The site on this thioredoxin-dependent peroxiredoxin from Planctomycetota posed a problem of mixed chemistry. Aromatic rings, prolines and aliphatic side chains lay among charged residues and backbone groups, many of them on loops. A binder had to cover the nonpolar surface while leaving the polar groups either a partner or access to water.

The target sequence was: MTIAIGTAAPDFTLKTQDDQEWKLSAQRGKNVVLMWYPLDWSPTCEKELCRISAEPVLPAKDTVAVGISRDSTWSHKAFKSARGIKYDLLADPMLAVTKQFGMEHPKVPFISQRATVIVDKQGVVRFVQIQEKTPEARDWAAVSDALAKLG

The starting design, a 67-residue minibinder with three helices, was: DELREELLRAMRRQERLMRKHSEDLSPEEQEKLFKNHYNEEKELLEAIGDNREALAEFIELFEGDDQ

Co-folded model of the target and the binder:
């Protein structure tokens, strides 16, 4: 069941690629872009995550973006380094947080679908986008527009 | 069958990239990385089984891979 716009985002804590705790509620005061992707080392995931790092997709002050996948912190560390990814990658190996937001892949077990959620500075869900086809890239223009409207 | 073999080829390509690019990890971290990968691979293959729709969807993660 996909998270609804206008609701409080469930709080969670996950580990970054550097084995540091990252907690959603600690980000209050910032707009948070949660970017689920299916797997490290997939060409489509790789291409998109590199693009986000290279473009001014996170230019706004008071904005934080993180990627989320089931992959281990060790895989995330290697993947982030190898591909020059500039934002943290959060490990959700049991898919617990992925399930809370309704971002499990509808057909492939044990991975997430490609999805984007924006949580505003007060912790409220303001944007939800799901890529229905596995290789489909995010509509970055829509994400950027939603961020701009939040200020 | 053909889809299952294609999935296995995709997973081997993924592992190859992990091995090539794990140089930033300590030897202990590398050991944990590959032990975890093996367990995840086994669990995924068992869960997918002969589900052709799941096999096809997983393989699509690697479409456009020229490597």

All structures and binding effects described here were predicted by computation, and none was measured.

In the starting model, binder helix 1 lay against target W41. Helix 2 ran from target W74 past R70 to P109 and F110, and helix 3 met target K107, V108, T134 and the loop from P38 to P43. A script chose the mutations, and each mutant was made from and compared with the working design, the best one up to that point.

With H21N/E40Q in place, the mutant was predicted to outperform the starting design. Binder N21 kept the histidine's contacts with target W41 and A82. Binder E40 had formed a salt bridge with target R70 but also sat near the negative charge of target D71, whereas Q40 stayed against R70 and hydrogen-bonded to its backbone. A neutral amide may have suited this spot by keeping a polar contact without the repulsion, although neither mutation was tested alone. Both were carried forward.

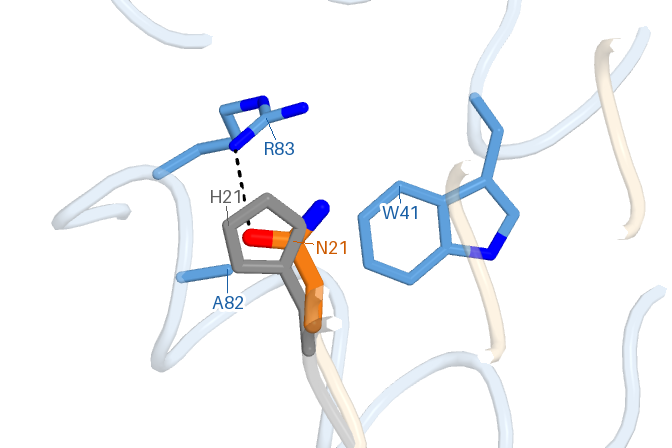
H21N is shown with target W41, A82 and R83, the old side chain in gray, the new one in orange and the target residues in blue. Only one of the repeated predictions is pictured each time, with dashes for its possible hydrogen bonds; the text follows the consensus of the predictions, so the two can differ.

The binder was then changed by L17V/N21Y/E29A/E57A, and the predicted outcome for binding was a decline. Binder V17 still touched target W41, and Y21 added a hydrogen bond to target R83. The alanines, however, removed the salt bridges to target K77 and K107, a contact with W74 and a hydrogen bond to T134. Binder Q40 also lost its bond to the R70 backbone. These losses plausibly outweighed what the tyrosine gained, and the mutant was set aside.

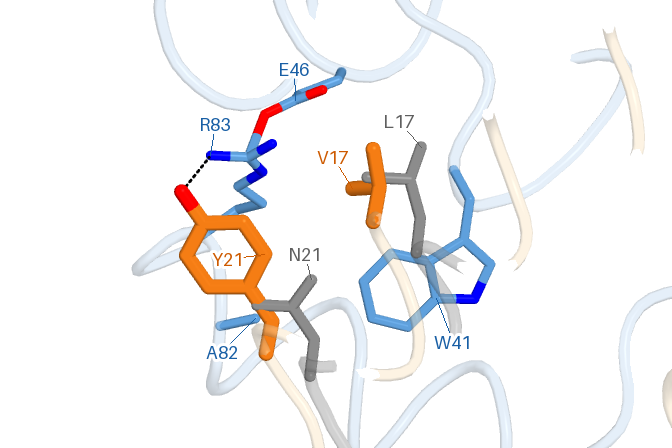
N21Y and L17V are shown with target W41, E46, A82 and R83.

For mutant F58Y/E60Q, computed affinity roughly matched that of the working design. Binder Y58 rested on target L39 and V108 as the phenylalanine had, and Q60 kept the glutamate's contact with target T134. The added hydroxyl and the missing charge both appeared to be tolerated, but neither mutation was kept.

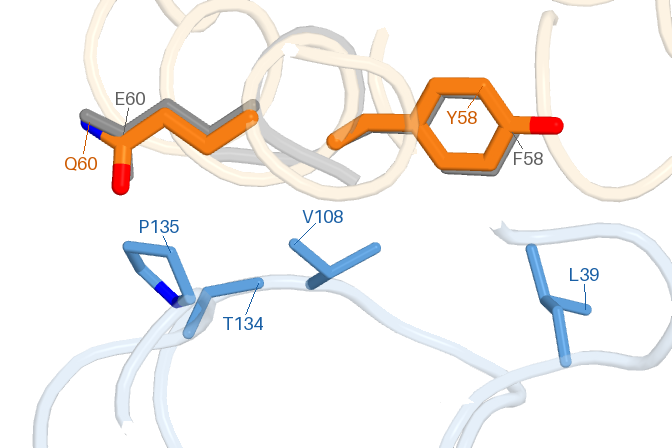
F58Y and E60Q are shown with target L39, V108, T134 and P135.

Next to the working design, the Q14T/E43Q mutant was predicted to bind better. Binder T14 stayed on target W41 but gave up the glutamine's hydrogen bond to the backbone of target D40. Binder Q43 lay against target F110 as before, and binder L61 gained a backbone hydrogen bond to target T44. An amide generally costs less to shield from water than a carboxylate, which may have helped beside F110, though the contacts did not single out either mutation. This became the working design.

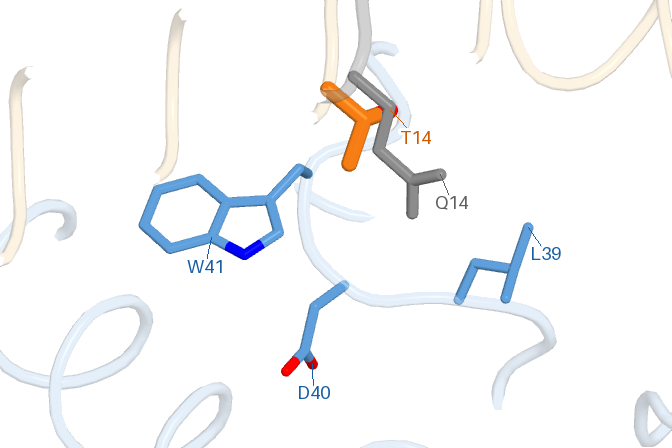
Q14T is shown with target L39, D40 and W41.

Computationally, the binder carrying E29D/A54Y bound far less favorably than the working design. It could not be placed reliably on the target, so only the old contacts offered clues. Binder E29 had touched target W74 and paired with K77, a reach that the shorter aspartate might not manage. Binder A54 had just grazed target K107, V108 and P109, where a tyrosine ring may have been too large. Both mutations were dropped.

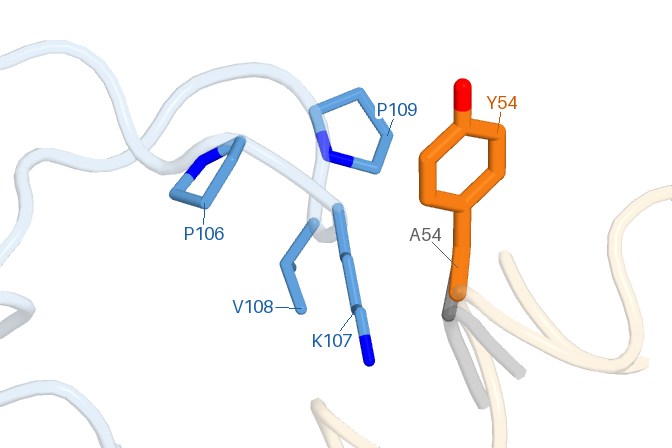
A54Y is shown with target P106, K107, V108 and P109.

When T14Q/L17I/Q40M/Q43E was introduced, the working design remained the better predicted binder. Binder I17 made only marginal contact with target W41, against which the leucine had packed. Binder M40 reached target L39 but lost the hydrogen bond to the R70 backbone. The restored E43 formed a salt bridge with target R70, yet that did not rescue the mutant. Since two of the mutations also reversed the favorable Q14T/E43Q pair, the decline could not be assigned to any one position.

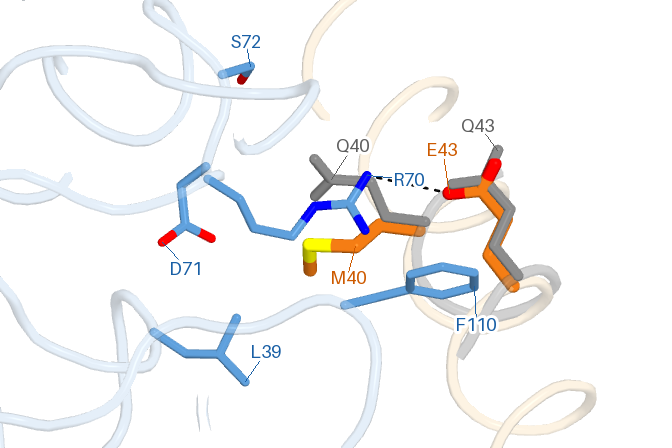
Q40M and Q43E are shown with target L39, R70, D71, S72 and F110.

The next change was E57P/L61E, and the result was a steep decline in predicted binding. No dependable model of the complex emerged. In the working design, binder L61 nestled against target P38, L39 and T134, with backbone hydrogen bonds to S42 and T44, while binder E57 paired with target K107. Glutamate at 61 would have put a charge in a largely nonpolar spot, and proline at 57 would have removed the salt bridge and could have distorted helix 3. Either might explain the result, and neither was kept.

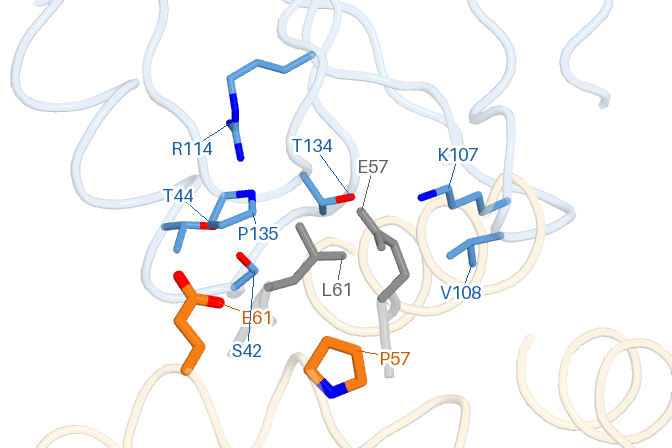
L61E and E57P, laid onto the earlier design's pose, are shown with target S42, T44, K107, V108, R114, T134 and P135.

In mutant L33H/D66E, modelled affinity fell far below that of the working design. Binder L33 had touched target W74 and S75, but H33 reached only W74. Packing around that tryptophan shifted, with binder E29 and K32 leaving it and M18, S22 and F34 moving in. Binder position 66 had no lasting target contact before or after. The more polar histidine therefore seemed the likelier cause, though it was not isolated, and the mutant was discarded.

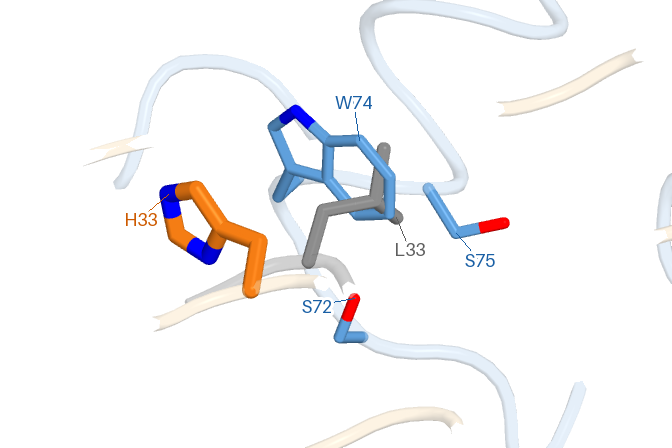
L33H is shown with target S72, W74 and S75.

Compared with the working design, the K32G/F62E mutant was expected to bind much worse. Its position on the target was too uncertain to interpret. Binder K32 had lain against target W74, and glycine would both remove that side chain and make helix 2 less stable. Binder F62 had covered target S42 and P43, which offered no positive charge to a glutamate. Both explanations were plausible, and the working design stood.

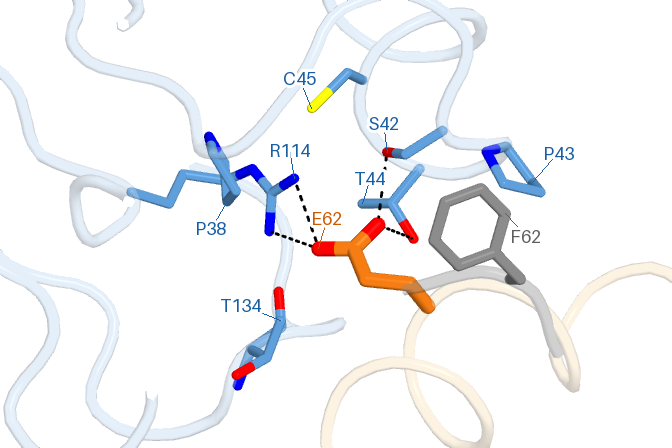
F62E is shown with target P38, S42, P43, T44, C45, R114 and T134.

In the computation, the binder carrying E53Q/E60K bound comparably to the working design. Binder Q53 lost the salt bridge to target K107 and only brushed it, while K60 added target T134 to the existing contact with P135. Binder L61 lost its backbone hydrogen bonds to target S42 and T44. Those polar contacts apparently mattered little, or were offset by the new packing. The mutations were not adopted.

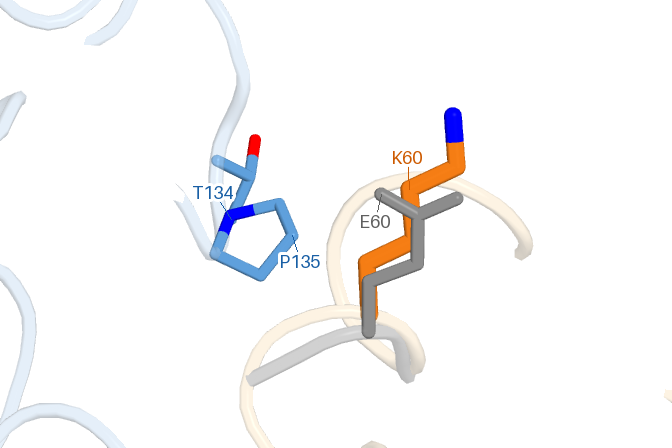
E60K is shown with target T134 and P135.

Introducing K32V/L44Y/A54M/L61R left the working design the better predicted binder by a wide margin. The mutant had no well-defined binding position. Binder K32 had contacted target W74, and L44 and A54 had lightly touched the target loop around V108 and P109, where the replacements might have been crowded. Arginine at binder 61 would also have brought a long, charged side chain against target P38, L39 and T134. These possible causes could not be separated.

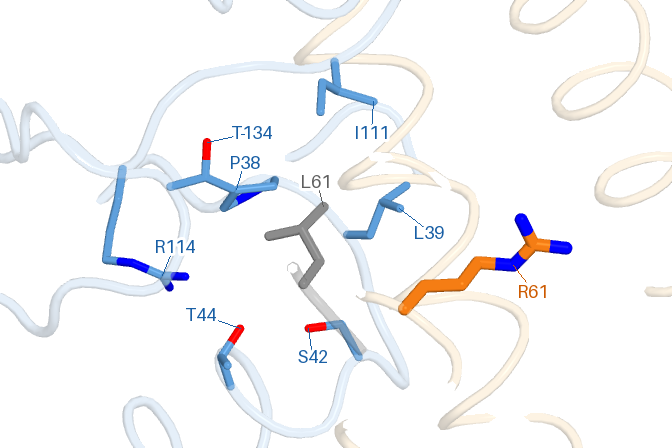
L61R, laid onto the earlier design's pose, is shown with target P38, L39, S42, T44, I111, R114 and T134.

The binder next received A47S/F58M, and predicted binding declined. Binder S47 kept the contacts with target P109 and F110 but set a hydroxyl against those nonpolar rings. Binder M58 held target V108 and lost L39, and binder F62 came away from target S42 and P43. Since tyrosine had preserved the contacts at 58, an aromatic ring may have spanned that surface better than methionine, though the serine could also have contributed. The pair was not kept.

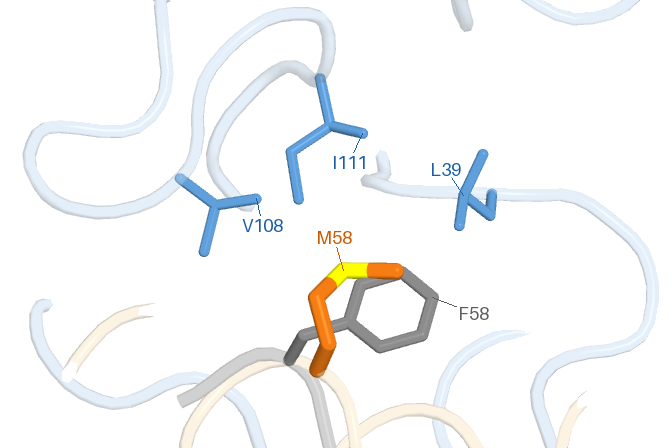
F58M is shown with target L39, V108 and I111.

For mutant D24A/E60M, predicted affinity increased relative to the working design. Binder position 24 had only glancing contact near target S81, before and after. Binder M60 exchanged the glutamate's packing against target P135 for faint contact with T44 and T134. The contacts did not explain the gain, although shedding unpaired charges at the rim may have helped. Both mutations entered the working design.

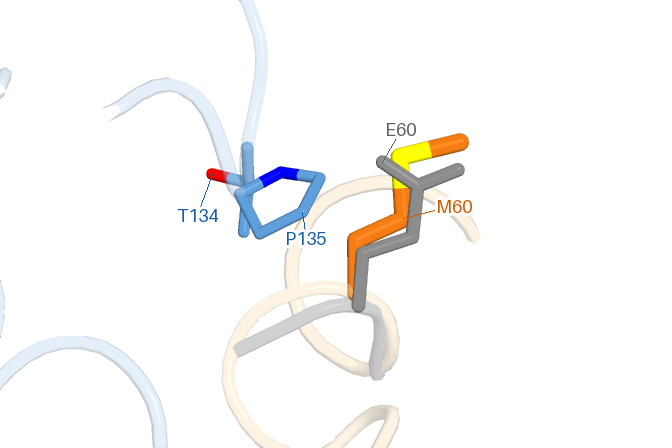
E60M is shown with target T134 and P135.

Beside the working design, the Q40W/L61N mutant was predicted to bind far worse. The model gave no trustworthy arrangement of the two proteins. Tryptophan at binder 40 replaced the amide that had bonded to the target R70 backbone with a much larger ring. Asparagine at binder 61 was close to leucine in size but polar, and probably a poor match for target P38 and L39. The mutant was rejected.

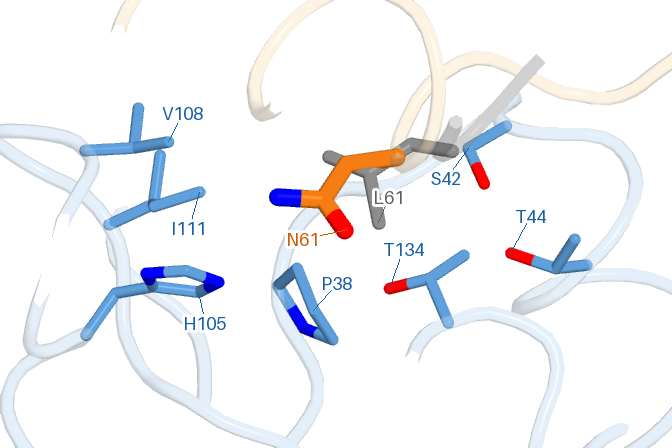
L61N, laid onto the earlier design's pose, is shown with target P38, S42, T44, H105, V108, I111 and T134.

Computationally, the binder carrying L44M/A54V/D65L/D66P bound more favorably than the working design. Binder M44 reached target F110 as well as P109, and V54 packed against target K107 and V108, which alanine had only skimmed. Binder L65 made fuller contact with target P43 than the aspartate had, while position 66 still had no steady partner. Binder N21 gained a hydrogen bond to target R83 and binder F58 reached target I111, although binder L61 lost its contacts with target L39 and T44. Fuller nonpolar packing was a likely reason for the gain, and all four mutations were carried forward together.

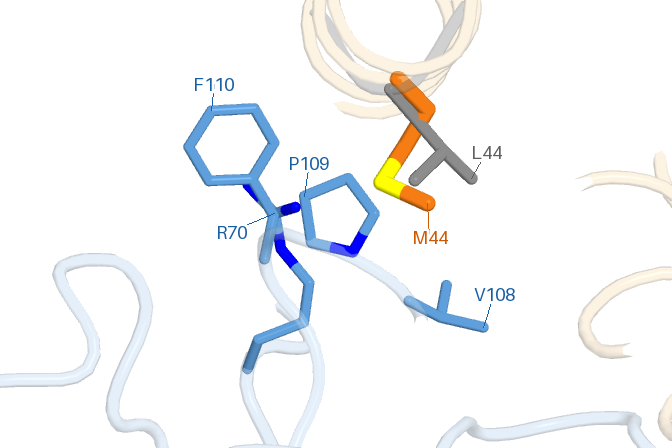
L44M is shown with target R70, V108, P109 and F110.

With M44A/L61R introduced, the working design was predicted to remain much the better binder. The mutant could not be positioned with any certainty. Alanine at binder 44 was probably too short to cover target P109 and F110, and arginine again replaced the leucine that lay against target P38 and T134. Neither mutation was kept.

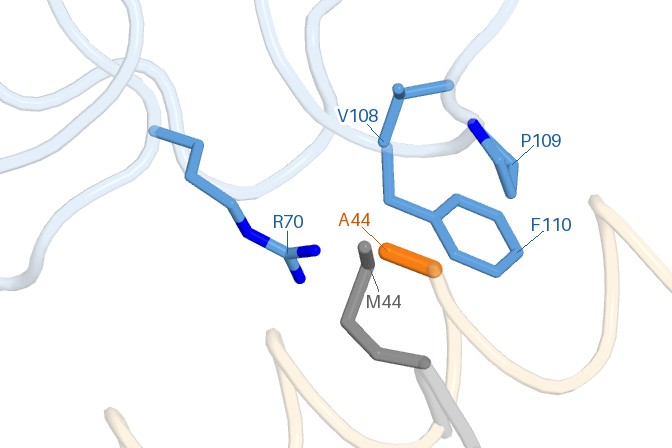
M44A, laid onto the earlier design's pose, is shown with target R70, V108, P109 and F110.

The best design overall therefore carried Q14T/H21N/D24A/E40Q/E43Q/L44M/A54V/E60M/D65L/D66P. It was predicted to bind far better than the starting design, and its interface was modelled with confidence.

Its sequence was: DELREELLRAMRRTERLMRKNSEALSPEEQEKLFKNHYNQEKQMLEAIGDNREVLAEFIMLFEGLPQ

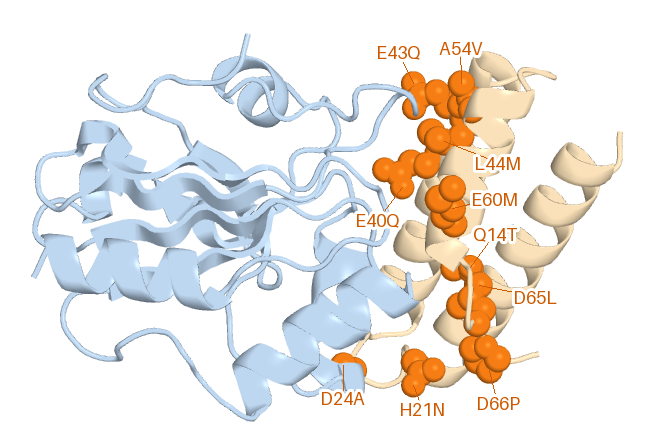
The whole final complex is shown with the target in pale blue, the binder in pale orange and the side chains that differ from the start as orange spheres.

The predictions favored nonpolar side chains sized to fit the target's rings and loops. Leucine at binder 61, against target P38 and T134, had the most consistent support: every mutant with a charged or polar residue there fared far worse, though each also carried other mutations. The favored design covered target W41 with binder L17, M18 and N21, and target W74 with binder L25, K32, L33 and N36. Along the target loop from K107 to I111, it placed methionine at 44, alanine at 47, valine at 54 and an aromatic ring at 58, while binder F62 and L65 covered target L39 and P43.

Among polar residues, the predictions favored neutral amides at binder 21, 40 and 43, and glutamates at 29 and 57 facing target K77 and K107. Binder 53 and 60 appeared more tolerant. Because mutations always came in groups, the things to avoid were inferred from the mutants predicted to bind worse: polar or charged replacements at binder 33, 61 and 62, large rings at 40, 44 and 54, shortened side chains at 29, 44 and 57, and glycine or proline within the contacting helices.